# A minibinder against a NIPSNAP family protein

The target was a NIPSNAP family protein from Actinomycetota, possibly a single domain of it. Its binding site combined β-strands, helices and the loops between them, and the binder was a helical miniprotein of 80 residues.

Target sequence: MLLCGKILSTDRREMTAQLRRYEVEAGEIDRLVEWFPTIAAVRDQYGFTIEAAYADTENSEFVWIVSYPGDIEAFEAAVADYNDSPERAAAFDGFNSPVTKMHLSYVAKAL

Starting binder: QLLSKEEAKRRVKRVIIKHIGENRAALEQAEEFFAKDNSTQRSLAQFLDILAAYVPDPKEWKELRRAIREIFDRAFGNAA

This is the structural model for those sequences.
């Protein structure tokens, strides 16, 4: 029975995925990597899935993909709740972000 | 009352300085936001998502978000 979850035998579920590409201050990417699991746990608590997360140390960039069930409207509503959350605030407490620029876009799986 | 794009940019930068400080990364991203044709609710939502990363205090974040939404509405739409 399918009451407990999204069990679809052959159908693709509607998911919204956002690519987040961060330019990071030189010498700071390891610190961002060490911190990232903390914020990833909060994303998970708020219903997001972390699809991938990679440090590009050669170019000092951090690239990750986060997804949420539903369309872009649902994704953006979830982001608003997450951004307002005390758990997110706690994760950022004492973290001086080394991110110098962010590139955000909605993406689709190619595979 | 509508604001010009240049006046809206100036006001957004003042809000950033008030709540974040003279943060080069946040101010440069505001400059880029207004340099593009970013007049949609989606473009605003992405801009706010970017700024959230520089405002860890939730009270400051909520105040900044409200202020920027108000400026955006006056620049590209009507205040609700």
């Amino acid at each position: 029975m399918l009451l407990c979850g999204k069990i679809l035998s052959t159908d693709r579920r509607e998911m919204t995925a956002q690519l987040r590409r961060y330019e990071v201050e030189a010498g700071e990417i390891d610190r961002l990597v060490e911190w990232f699991p903390t914020i990833a746990a909060v994303r998970d608590q708020y219903g997001f899935t972390i699809e991938a997360a990679y440090a590009d140390t050669e170019n000092s960039e951090f690239v990750w993909i986060v997804s949420y069930p539903g369309d872009i409207e649902a994704f953006e509503a979830a982001v608003a709740d997450y951004n307002d959350s005390p758990e997110r605030a706690a994760a950022f407490d004492g973290f001086n972000s080394p991110v110098t620029k962010m590139h955000l876009s909605y993406v689709a799986k190619a595979l | 009352q509508l604001l010009s794009k240049e006046e809206a940019k100036r006001r957004v930068k003042r809000v950033i300085i008030k709540h974040i400080g003279e943060n080069r990364a946040a101010l440069e991203q505001a400059e880029e936001f207004f340099a593009k044709d970013n007049s949609t609710q989606r473009s605003l939502a992405q801009f706010l998502d970017i700024l959230a990363a520089y405002v860890p205090d939730p009270k400051e974040w909520k105040e900044l978000r409200r202020a920027i939404r108000e400026i955006f509405d006056r620049a590209f739409g009507n205040a609700a």

Every structure and binding effect described here came from a model, and none was measured in an experiment.

At the start, binder helix 2 met target T100, K101 and M102. Helix 3 reached across target M102 and L104 toward R20, N83 and R88, while helix 4 gathered around target D84. Each candidate was compared with the baseline, the best design so far.

## Helix 3 and its flanking helices

We began with A to Y at position 52, and computed binding went down sharply. The binder's alanine had rested against target N83, with its backbone hydrogen-bonded to R88. With tyrosine, the complex could not be placed reliably, which suggested too little room for a ring.

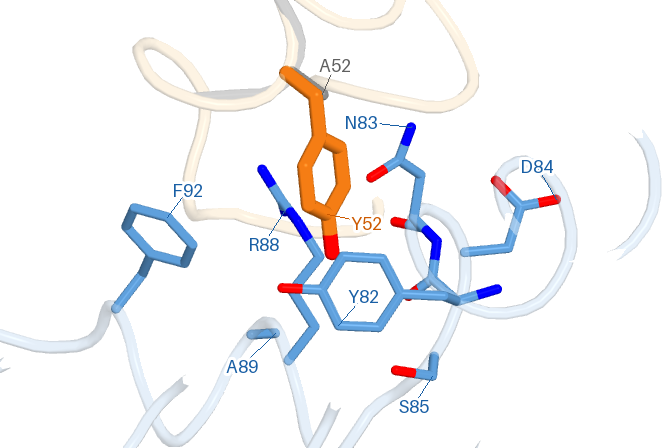
A to Y at position 52, overlaid on the earlier pose near target N83, D84 and R88, with the old side chain gray, the new one orange and target residues blue. Throughout, dashed lines are the polar contacts of just the one model drawn; some don't hold up in repeat predictions, and the text doesn't count them.

The next candidate paired R to W at position 42 with I to L at position 50. Predicted binding was essentially unchanged. Tryptophan gave up the arginine's contacts with target I72 and Y106, and leucine only grazed M102 and L104. Elsewhere, binder D49 gained a hydrogen bond to target Q18, while binder Y54 lost its bond to the V99 backbone.

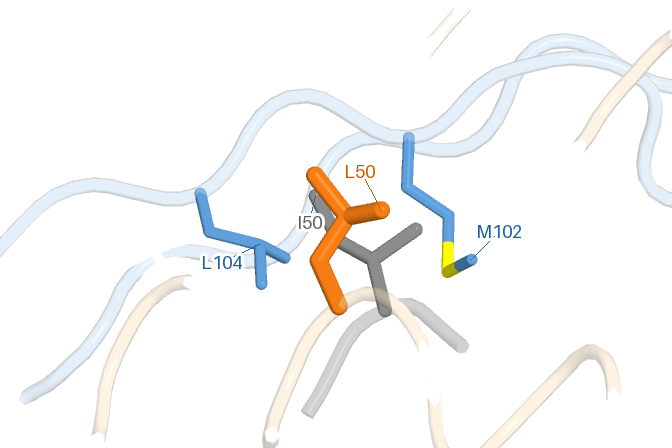
I to L at position 50, with target M102 and L104.

With E to L at position 32 and R to D at position 65, the modelled interface deteriorated. The original residues had formed salt bridges with target K101 and D84 respectively, and the new pose was uncertain. Leucine offered no charge and aspartate could have repelled D84, though the two effects could not be separated.

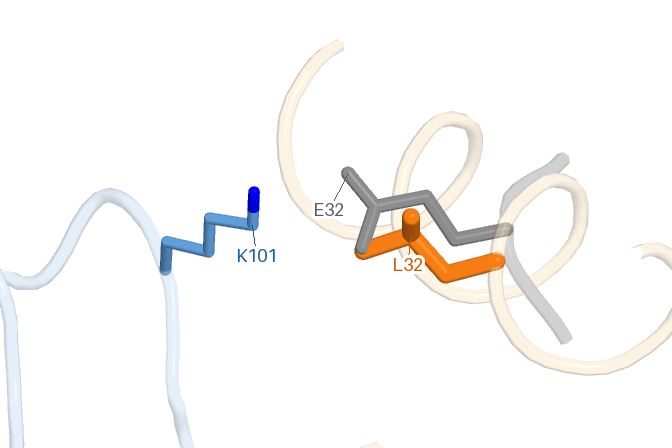
E to L at position 32, with target K101.

Changing R to Q at position 74 left computed binding about level. Neither side chain on helix 4 made lasting contact with the target.

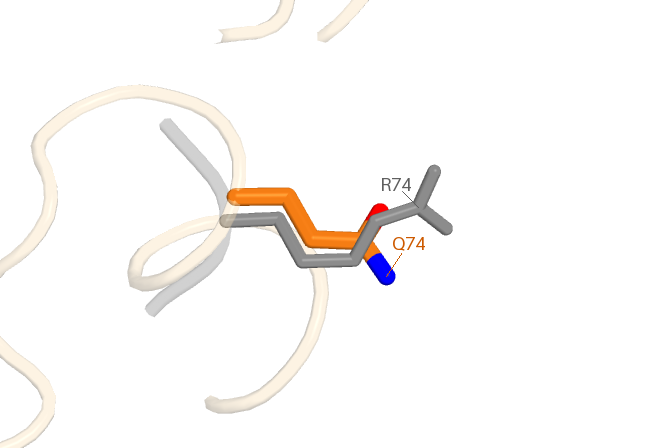
R to Q at position 74, with no target residue close enough to draw.

Y to G at position 54 scored far below the baseline. The tyrosine had lain against target M102 and hydrogen-bonded to the V99 backbone. Glycine left no dependable pose, perhaps because it both removed bulk and loosened the helix.

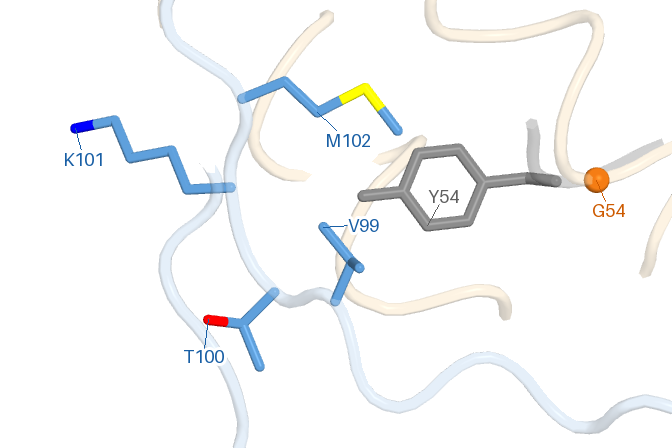
Y to G at position 54, beside target V99 through M102.

Predicted binding was reduced by A to F at position 45 together with Y to I at position 54. Phenylalanine settled against target E76 and V79, where alanine had just brushed E76. Isoleucine kept the M102 contact but had no hydroxyl for V99. Binder D49 gained a hydrogen bond to target N83, and binder Q29 stopped leaning on K101. Added contact had not made a better design.

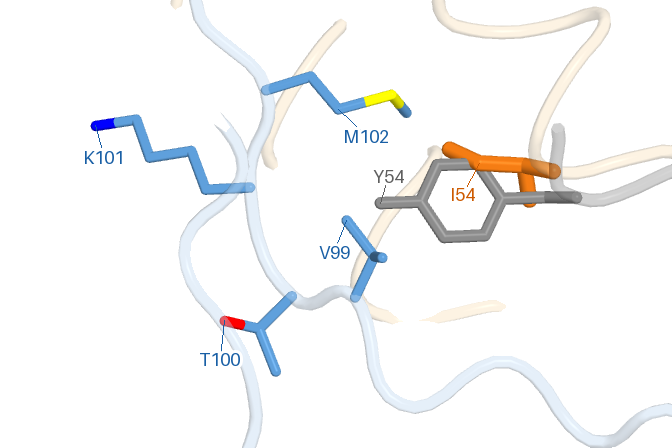
Y to I at position 54, beside target V99 through M102.

For A to Q at position 52, computed binding fell steeply, and no trustworthy pose replaced the alanine's contacts with target N83 and R88. A flexible polar side chain had fared like the aromatic one, pointing to size as the likely limit.

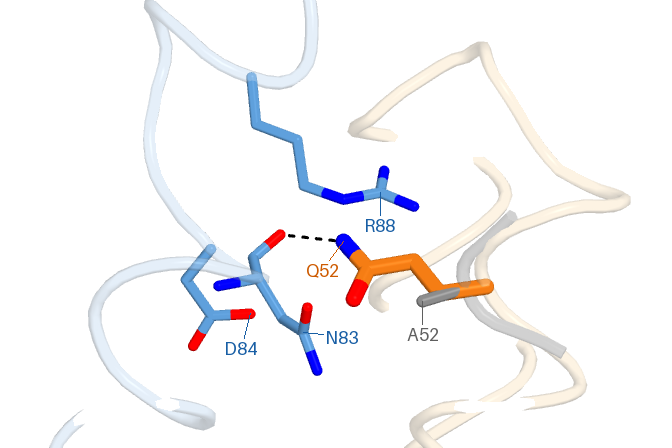
A to Q at position 52, with target N83, D84 and R88.

## The strand surface and outlying positions

Q to F at position 46 scored about the same as the baseline. Glutamine had skimmed target Q18, L104, S105 and Y106, and phenylalanine sat more firmly on the latter three. A ring seemed a reasonable partner for this partly nonpolar patch, but it brought no evident gain.

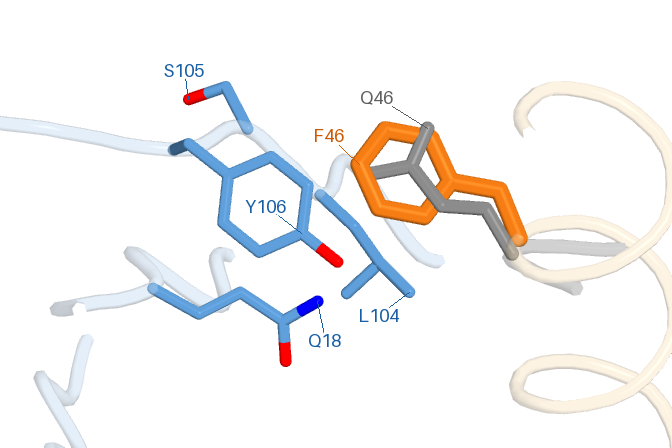
Q to F at position 46, with target Q18, L104, S105 and Y106.

Predicted binding was also unchanged by N to E at position 38. This binder loop position stayed free of the target, although binder Q29 lost its side-on contact with target K101.

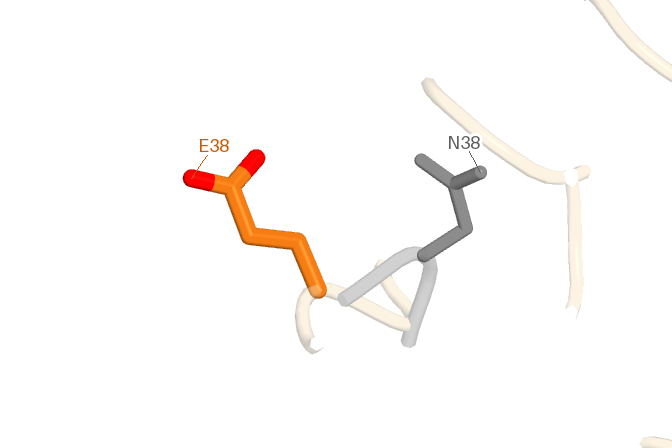
N to E at position 38, with no target residue in drawing range.

Combining H to Y at position 19 with S to N at position 39 sent computed binding down. Neither position engaged the target steadily before or after, so the contacts offered no explanation. The starting design remained the baseline.

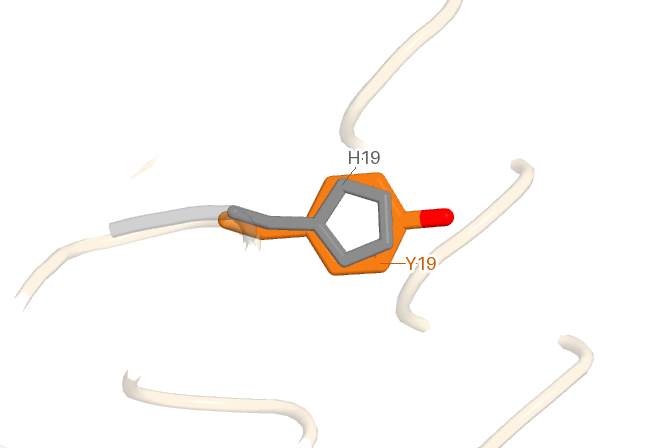
H to Y at position 19, with no target residue near enough to show.

## Around target M102 and D84

H to Y at position 19 came next with A to Q at position 53, and the modelled interface improved greatly. Binder Y19 still made no steady target contact. At position 53, alanine had reached only target M102, whereas glutamine spanned F92, S97, V99 and M102 and hydrogen-bonded to S97. Its methylene groups plausibly suited the nonpolar residues while its amide served the serine. Binder Y54, meanwhile, lost contact with M102.

The contacts pointed toward Q53, but it was never tried alone, so the gain belonged to the pair. Both edits entered the new baseline.

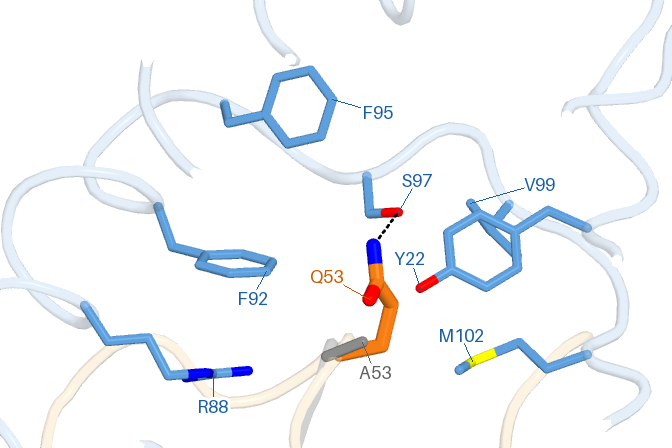
A to Q at position 53, among target residues including F92, S97, V99 and M102.

Q to N at position 29, joined by Y to G at position 54, greatly reduced predicted binding. Binder Q29 had touched target K101 and hydrogen-bonded to the M102 backbone, while Y54 had bonded to the V99 backbone. The new pose was unreliable. Because glycine alone had already been costly in the starting design, the effect of shortening Q29 stayed unknown.

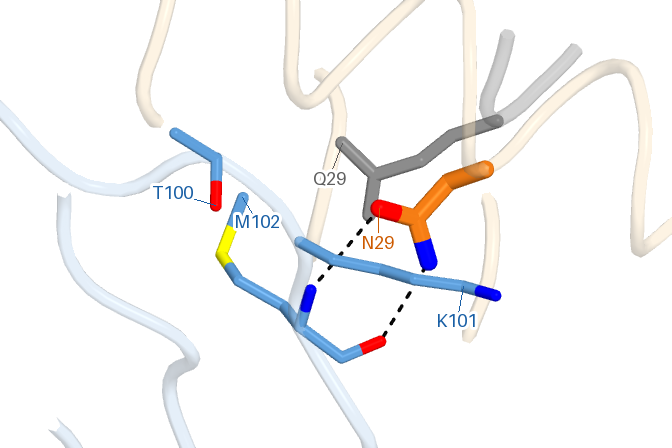
Q to N at position 29, with target T100, K101 and M102.

After K to Q at position 62, computed binding held roughly steady. Lysine had rested against target D84, and glutamine scarcely reached it. That positive charge appeared dispensable, perhaps because binder W61 and R65 also engaged D84.

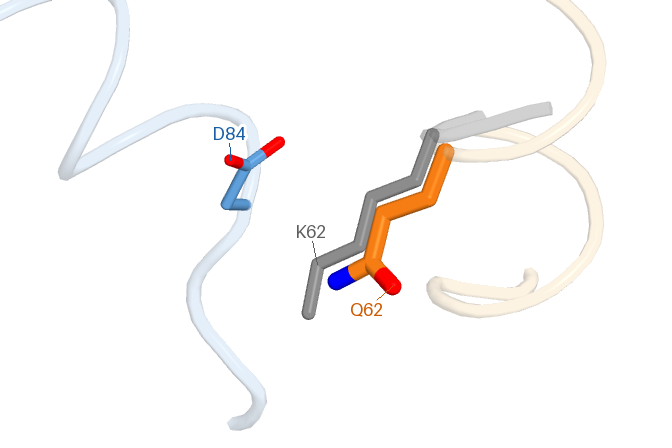
K to Q at position 62, with target D84.

A to N at position 25 came in far below the baseline. Asparagine touched target T100 just as alanine had, but binder Q29 lost its hydrogen bond to the M102 backbone. The larger side chain may have nudged helix 2 away from the strand.

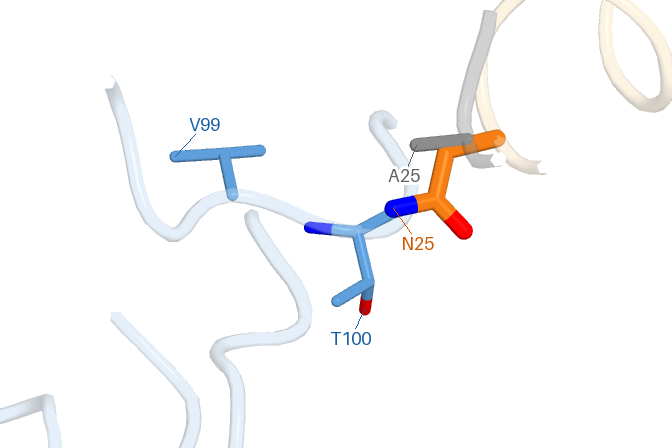
A to N at position 25, with target V99 and T100.

The modelled interface deteriorated badly with I to W at position 50. Isoleucine had nestled against target M102 and L104, while tryptophan yielded no convincing pose. Since leucine had been tolerated in a paired edit, excess bulk was the probable cause.

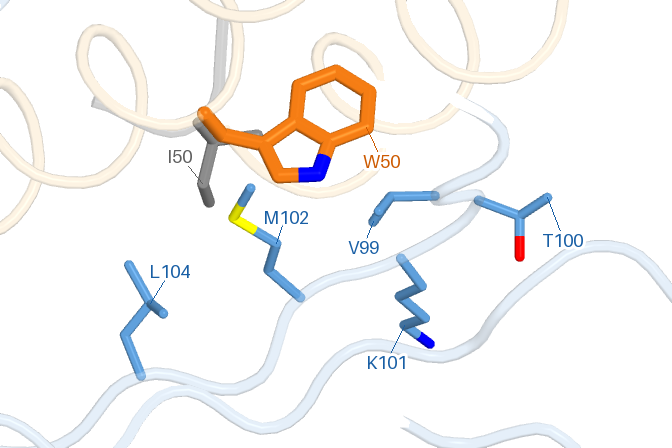
I to W at position 50, with target V99 through M102 and L104.

I to K at position 50 likewise cut predicted binding severely and left the pose in doubt. Replacing isoleucine with lysine would have put a charge against the oily side chains of target M102 and L104, so this position seemed to need both modest size and nonpolar character.

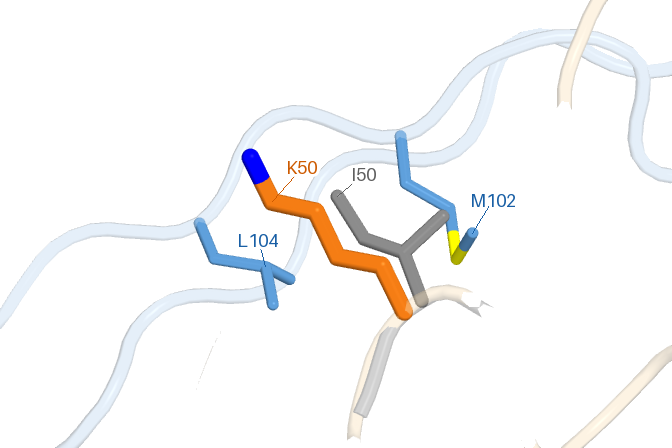
I to K at position 50, with target M102 and L104.

With P to V at position 58, computed binding went up. Proline had contacted target A89, whereas valine lay against D84, and binder D49 gained a hydrogen bond to target N83. Replacing the rigid proline may have let helix 4 settle differently. The D49 bond had also appeared in a poorer candidate, so it was no guarantee of improvement. This edit was kept.

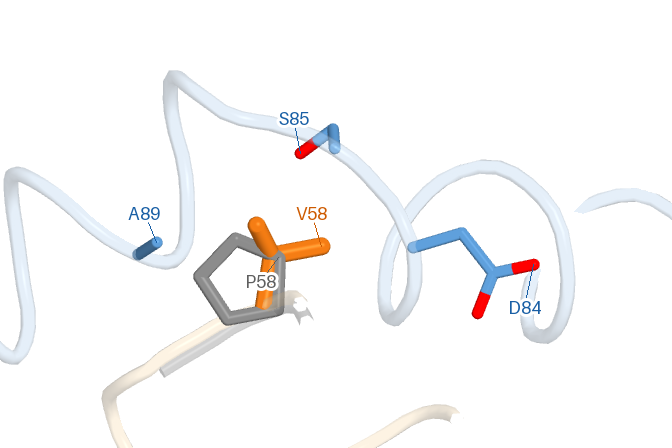
P to V at position 58, with target D84, S85 and A89.

## The whole interface

The best design carried H to Y at position 19, A to Q at position 53 and P to V at position 58. Its predicted binding was far above that of the start, and its interface was modelled with confidence.

Final binder: QLLSKEEAKRRVKRVIIKYIGENRAALEQAEEFFAKDNSTQRSLAQFLDILAQYVPDVKEWKELRRAIREIFDRAFGNAA

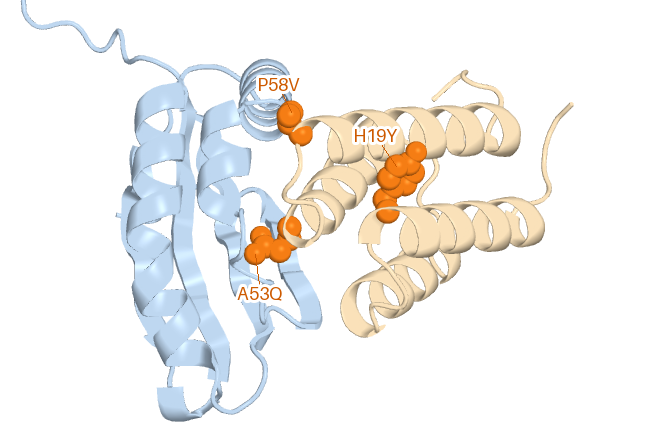
The final complex, with the target pale blue, the binder pale orange and the side chains that differ from the start as orange spheres.

The predictions favored a binder built around the target's M102 and L104, with a medium-sized aliphatic residue at position 50 and tyrosine retained at 54. They favored glutamine at 53, reaching target F92, S97 and V99, in the company of Y19. Positions 25 and 52 did best as alanine, close against target T100 and R88 respectively, and valine was preferred to proline at 58.

Around that core, the best model kept binder Q29 bonded to the target's M102 backbone and W61 bonded to N83 and D84. It also kept salt bridges from binder E32, D49 and R65 to target K101, R20 and D84, though none was tested alone. Positions 38, 46, 62 and 74 accepted the substitutions tried. What the predictions argued against was extra bulk at 25 or 52, a large ring or positive charge at 50, glycine at 54, and giving up the salt bridges at 32 and 65 together.